Q: The target is a carrier domain-containing protein from Actinomycetes. Its site mixes exposed leucine, valine and methionine with polar and acidic groups. How can a binder cover the greasy surface without leaving those groups short of partners? The starting point is a 94-residue minibinder.

Target: MQSETQSMIENVARKNLARVLESDVAPGDLDLDTDLAGDYGLTSLNKVVFLMSACDEAGVSLASFTEPDVAGMTTLREVTEALTRHAGEVA

Starting binder: SMEIKRKVRKHLYLFSEFPQIKAPDAFIYSLWGLLAGEKKPLDEVIEELKKVYEGAEEAIEEVKGISEEKYKKALELRKVVKELIELLKKEAAN

Predicted complex (target, then binder):
């Protein structure tokens, strides 16, 4: 049960990250633990665009994340885990 | 300021379309704060938006006559940023 939700959220995050990176890397080939800014070159603007679209697709409210939360998530694993945690919350 | 949130959410992608737009990390993350409902120092956000407005004017001149699609996007960016500045000024005055 949790693995289906986590897998769906991970796929959402991978797809949206691949789209903003504009690279040939397939979503499935993105490394969960690589530094997004330092290793993938993710700009702050593209990080906000990525997270905004990932939240929308996952059904997670943007209000679930503060500015420090967004600045502090530096890997795809952290993003996926945070989205999964909030995906089941009742408003 | 639901109108401010709606405009930021709808048009943020335009900020990435033009290399003339220079936006420091702190400003970009403050836009997330506005979208998430956080209170922000509006005067600082307004000052950064004025810089974006200047970048949009540069972009307009650089793409004019080269790409009709990019030209229309640059005009839209300038218009939206001006509207955001005016909305934020009204909110800051209250």
């Amino acid at each position: 049960m949790q693995s289906e939700t986590q897998s769906m959220i991970e796929n959402v995050a991978r797809k949206n990250l691949a789209r903003v990176l504009e690279s040939d890397v397939a979503p499935g080939d993105l490394d969960l633990d690589t530094d997004l800014a330092g290793d993938y070159g993710l700009t702050s603007l593209n990080k906000v665009v990525f997270l905004m679209s990932a939240c929308d697709e996952a059904g997670v409210s943007l209000a679930s994340f503060t500015e420090p939360d967004v600045a502090g998530m530096t890997t795809l694993r952290e993003v996926t885990e945070a989205l999964t945690r909030h995906a089941g919350e009742v408003a | 300021s639901m109108e401010i949130k709606r405009k930021v959410r709808k048009h943020l992608y335009l900020f990435s379309e033009f290399p003339q737009i220079k936006a420091p990390d702190a400003f970009i993350y403050s836009l997330w704060g506005l979208l998430a409902g956080e209170k922000k120092p509006l005067d600082e956000v307004i000052e950064e938006l004025k810089k974006v407005y200047e970048g949009a004017e540069e972009a307009i001149e650089e793409v004019k006559g080269i790409s009709e699609e990019k030209y229309k996007k640059a005009l839209e960016l300038r218009k939206v940023v001006k509207e955001l500045i005016e909305l934020l000024k009204k909110e800051a005055a209250n």

A: Mutations probe that balance. The structures are computed, and every verdict reflects a prediction rather than a binding measurement. Each candidate is compared with the parent, the best design so far, and a mutation carries forward only if it improves on that parent.

Q: What happens on mutating binder Trp32 to Lys?

A: From helix 2, Trp32 contacts target Val48, Leu51, Met52, Leu62, Phe65 and Val70, and hydrogen-bonds to the Phe65 backbone. Predicted affinity decreases sharply. No reliable binding mode emerges, probably because a flexible, charged chain cannot replace a broad ring among nonpolar residues.

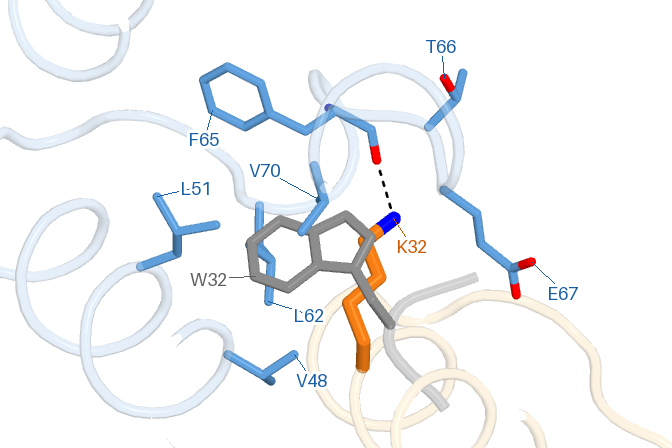
Trp32 to Lys, with the old side chain gray, the new one orange, and target residues including Val48, Leu62 and Phe65 blue. Each close-up shows one of several predicted models, with close polar atoms joined by dashes; the text counts only contacts that most of the models share.

Q: And binder Ile28 to Val?

A: This helix 2 residue rests against target Ser44 and Leu45. Predicted affinity is essentially unchanged, so the parent stays. Valine reaches the same residues, suggesting that the extra carbon matters little, although binder Asp25 loses its packing against Ser44.

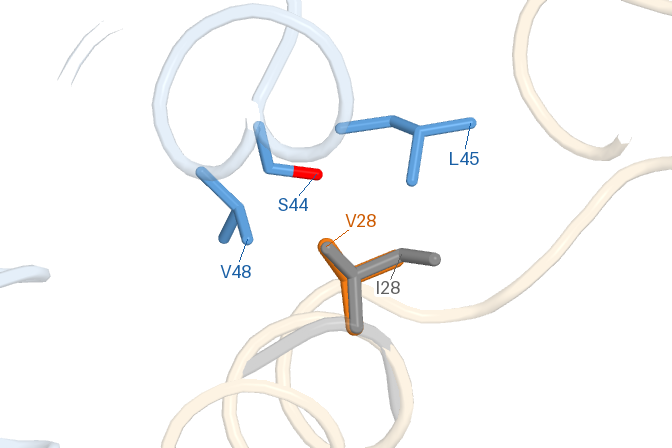
Ile28 to Val, beside target Ser44, Leu45 and Val48.

Q: What about binder Tyr29 to Trp?

A: Tyr29, also on helix 2, touches target Ser44, Val48, Val70 and Ala71. The candidate underperforms in silico. Tryptophan hydrogen-bonds to target Glu67 but leaves Ser44 and Ala71, and the binder shifts, breaking its Asp25 hydrogen bond to Ser44. The larger ring may not fit the original arrangement.

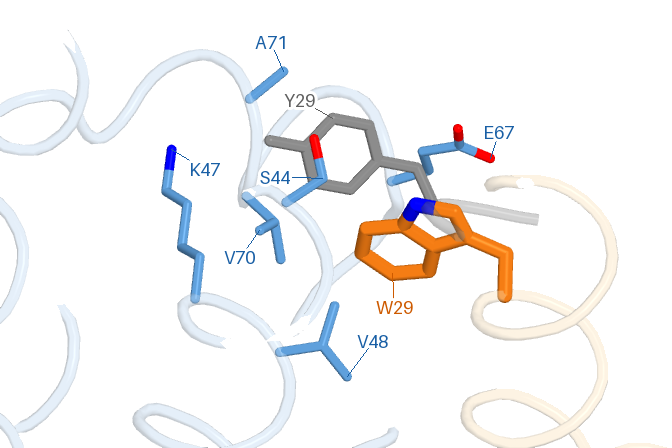
Tyr29 to Trp, with target Ser44, Val48, Glu67 and Val70.

Q: How does binder Glu38 to Gly fare?

A: This loop glutamate hydrogen-bonds to the backbone of target Glu67, close to that residue's own negative charge. The mutation is computed to be unfavorable. Glycine makes no lasting contact, and the lost bond or a looser loop may outweigh any relief from repulsion.

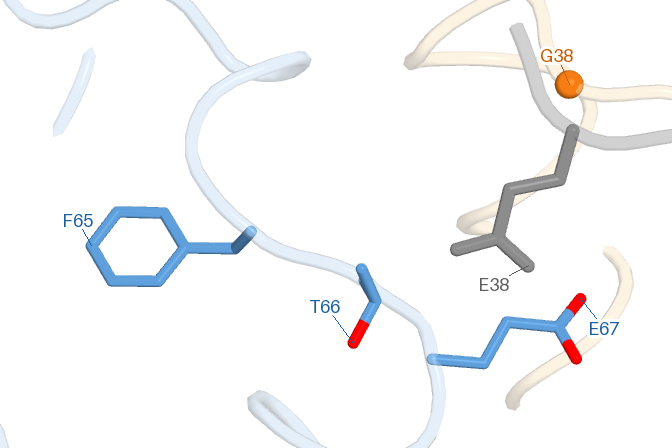
Glu38 to Gly, near target Phe65, Thr66 and Glu67.

Q: And binder Leu12 to Pro?

A: Leu12 lies in helix 1, against target Leu45. Predicted affinity decreases greatly, and the binder cannot be placed with confidence. Proline lacks the backbone amide hydrogen that helices rely on, so it probably distorts this one.

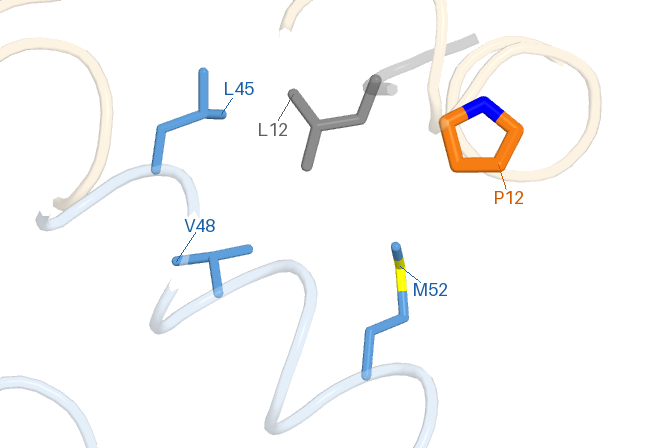
Leu12 to Pro, overlaid on the parent's pose, with target Leu45, Val48 and Met52.

Q: What does binder Asp25 to Thr do?

A: Asp25, on helix 2, touches target Ser44 and hydrogen-bonds to it. This candidate underperforms badly in silico. Threonine only grazes Ser44, and the binder moves, drawing its Ile28 and Tyr29 away from that serine too. A short, branched alcohol seems a poor substitute for the carboxylate.

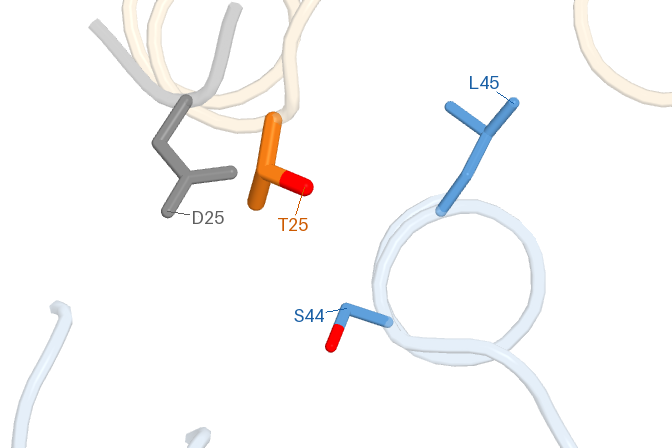
Asp25 to Thr, with the parent overlaid on the candidate's pose, beside target Ser44 and Leu45.

Q: What about binder Tyr29 to Phe?

A: The tyrosine spans target Ser44, Val48, Val70 and Ala71. Removing its hydroxyl is computed to be strongly unfavorable, leaving no dependable pose. The hydroxyl appears to matter, but the parent's contacts do not explain why.

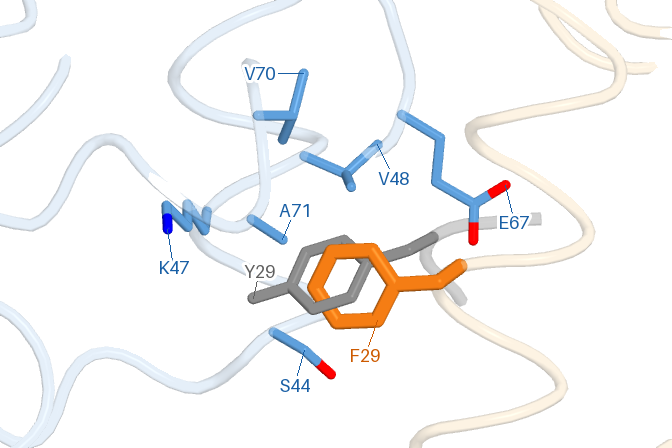
Tyr29 to Phe, overlaid on the parent's pose, with target Ser44, Val48, Val70 and Ala71.

Q: And binder Asp25 to Gln?

A: Aspartate supplies the hydrogen bond to target Ser44. Predicted affinity decreases steeply, with no convincing complex. Glutamine and threonine can both form hydrogen bonds, so aspartate's particular reach or charge is probably what counts.

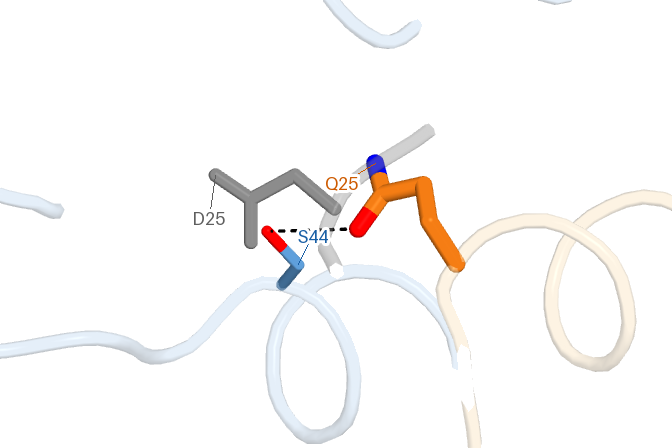
Asp25 to Gln, beside target Ser44.

Q: How does binder Trp32 to Ile compare?

A: Tryptophan covers the nonpolar patch around target Val48, Leu62 and Phe65. The candidate underperforms in silico by a wide margin, and its placement is uncertain. Hydrophobicity alone seems insufficient, since isoleucine offers neither the ring's breadth nor its hydrogen bond donor.

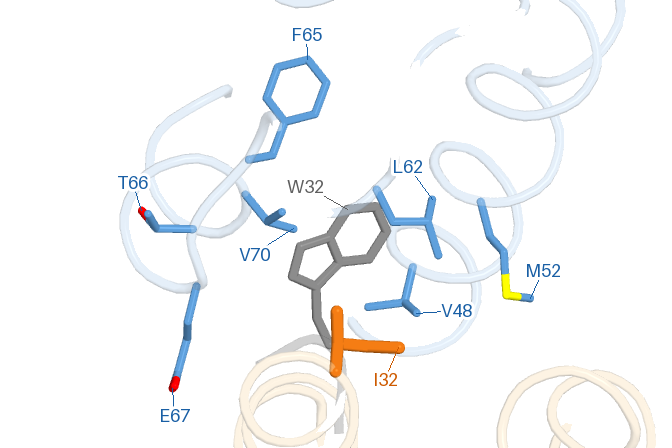
Trp32 to Ile, overlaid on the parent's pose, with target Val48, Met52, Leu62 and Phe65.

Q: What happens with binder Arg9 to His?

A: Arg9, on helix 1, lies against target Met52 and Leu62 and forms a salt bridge with Asp56. Predicted affinity holds about steady, so arginine stays. Histidine keeps only Met52, which binder Leu35 now also touches. The salt bridge appears dispensable in this candidate.

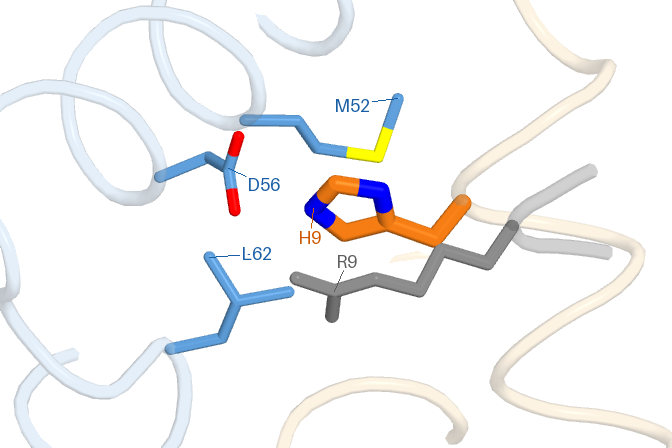
Arg9 to His, with target Met52, Asp56 and Leu62.

Q: And binder Arg9 to Met?

A: The same contacts with target Met52, Leu62 and Asp56 are involved. The mutation is computed to be highly unfavorable, and no trustworthy pose results. Losing the salt bridge cannot be the whole explanation, because histidine loses it too. Polarity may help here.

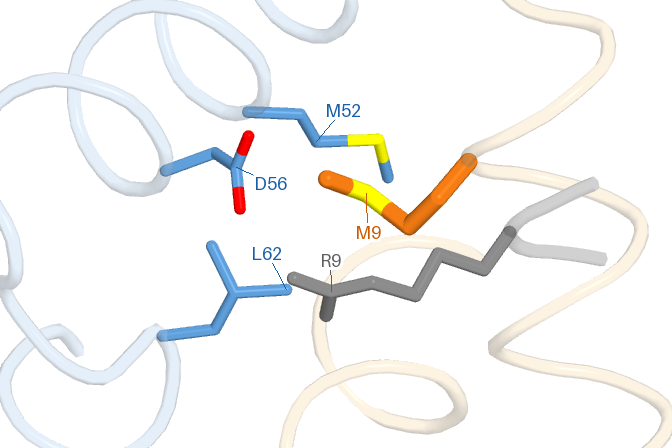
Arg9 to Met, with target Met52, Asp56 and Leu62.

Q: What about binder Arg9 to Trp?

A: Arginine again starts out touching target Met52, Leu62 and Asp56. Predicted affinity decreases. Tryptophan retains just Met52, as histidine does, so these contacts do not explain the difference between them. Its bulk or lower polarity may be responsible.

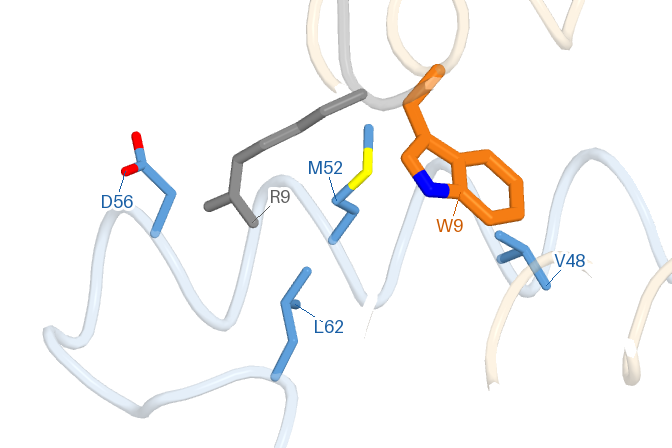
Arg9 to Trp, near target Val48, Met52, Asp56 and Leu62.

Q: How does binder Ala36 to Tyr fare?

A: This helix 2 alanine sets its methyl against target Leu62. The candidate underperforms severely in silico, with no well-defined docking. There is probably too little room for an aromatic ring.

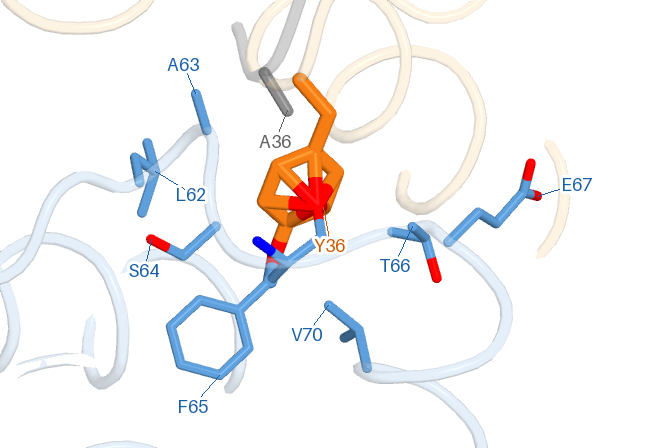
Ala36 to Tyr, with target Leu62, Ala63 and Phe65.

Q: And binder Trp32 to Phe?

A: Tryptophan contacts the target's nonpolar patch, including Leu51 and Met52, and bonds to its Phe65 backbone. Predicted affinity decreases, though less than with lysine or isoleucine. Phenylalanine touches target Val48, Leu62, Phe65, Thr66 and Val70, but loses Leu51, Met52 and the hydrogen bond. A smaller aromatic ring apparently does part of the job.

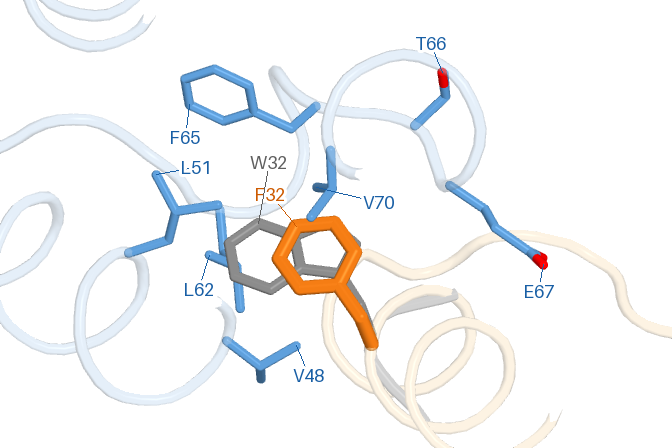
Trp32 to Phe, among target Val48, Leu51, Leu62, Phe65 and Val70.

Q: What does binder Lys40 to Val do?

A: This loop lysine forms a salt bridge with target Glu67. The candidate outperforms the parent in silico and takes its place. Valine only brushes Glu67, while binder Leu12 gains target Met52 and binder Asp25 loses packing against target Ser44. Salt bridges compete with water and can contribute little, so the benefit may come from adjustments elsewhere, though the contacts do not settle this.

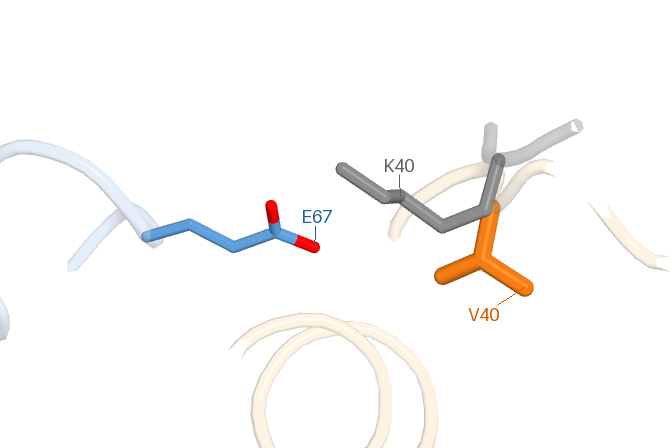
Lys40 to Val, beside target Glu67.

Q: What about binder Leu35 to Ile?

A: In the parent, now carrying Val40, this helix 2 leucine touches target Met52. The mutation is computed to be unfavorable, so leucine stays. Isoleucine meets target Leu62 instead, as does binder Arg9, and binder Ile28 gains target Val48. Branching next to the backbone may suit the helix less well.

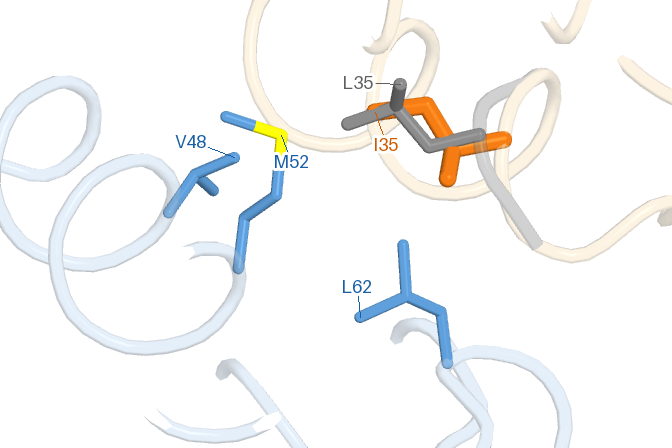
Leu35 to Ile, with target Val48, Met52 and Leu62.

Q: And binder Tyr13 to Leu?

A: Tyr13, on helix 1, has no persistent contact with the target. Predicted affinity increases, and this candidate becomes the parent. Leucine settles against target Met52. Binder Arg9, Asp25 and Ile28 gain packing with target Met52, Ser44 and Val48, respectively, while binder Leu12 loses target Val49. The smaller nonpolar side chain probably lets the helices sit more snugly.

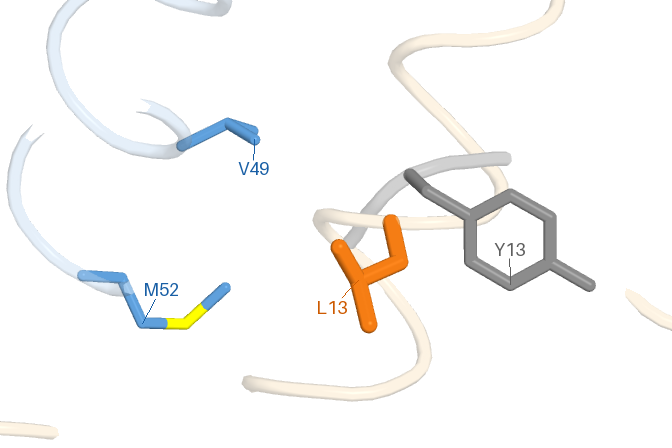
Tyr13 to Leu, near target Val49 and Met52.

Q: Which design comes out best overall?

A: The one carrying Lys40 to Val and Tyr13 to Leu. It far outperforms the starting binder in silico, and its interface is predicted with confidence.

Final binder: SMEIKRKVRKHLLLFSEFPQIKAPDAFIYSLWGLLAGEKVPLDEVIEELKKVYEGAEEAIEEVKGISEEKYKKALELRKVVKELIELLKKEAAN

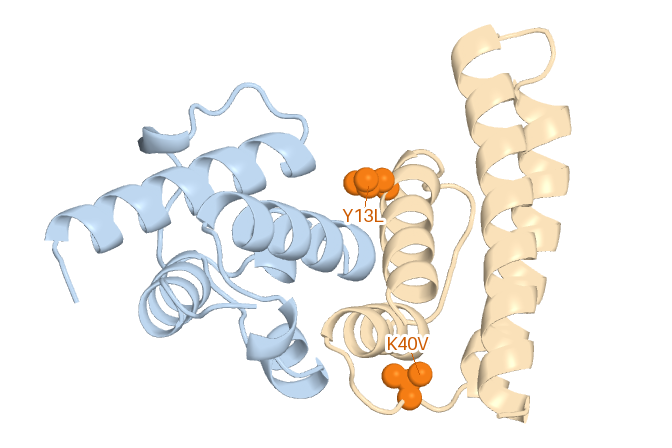
The final complex, with the target pale blue, the binder pale orange, and side chains that differ from the start as orange spheres.

Q: So what does this target want from a binder?

A: The predictions favor a nonpolar center with precisely placed polar groups. On binder helix 2, that means Trp32 covering the hydrophobic patch and bonding to the target's Phe65 backbone, Asp25 pairing with target Ser44, and Tyr29 keeping its hydroxyl. Nearby on the binder, they favor a small Ala36 and leucine at position 35, while position 28 accepts isoleucine or valine.

On binder helix 1, Leu12 and Leu13 meet target Met52, binder Phe15 and Ser16 cover target Leu45, and position 9 does best with arginine or histidine. In the binder's loop, the predictions prefer glutamate to glycine at position 38 and valine to lysine at position 40, so a salt bridge is not automatically worth keeping. They argue against proline at position 12, a bulky ring at position 36, and even similar-looking replacements for Asp25, Tyr29 or Trp32.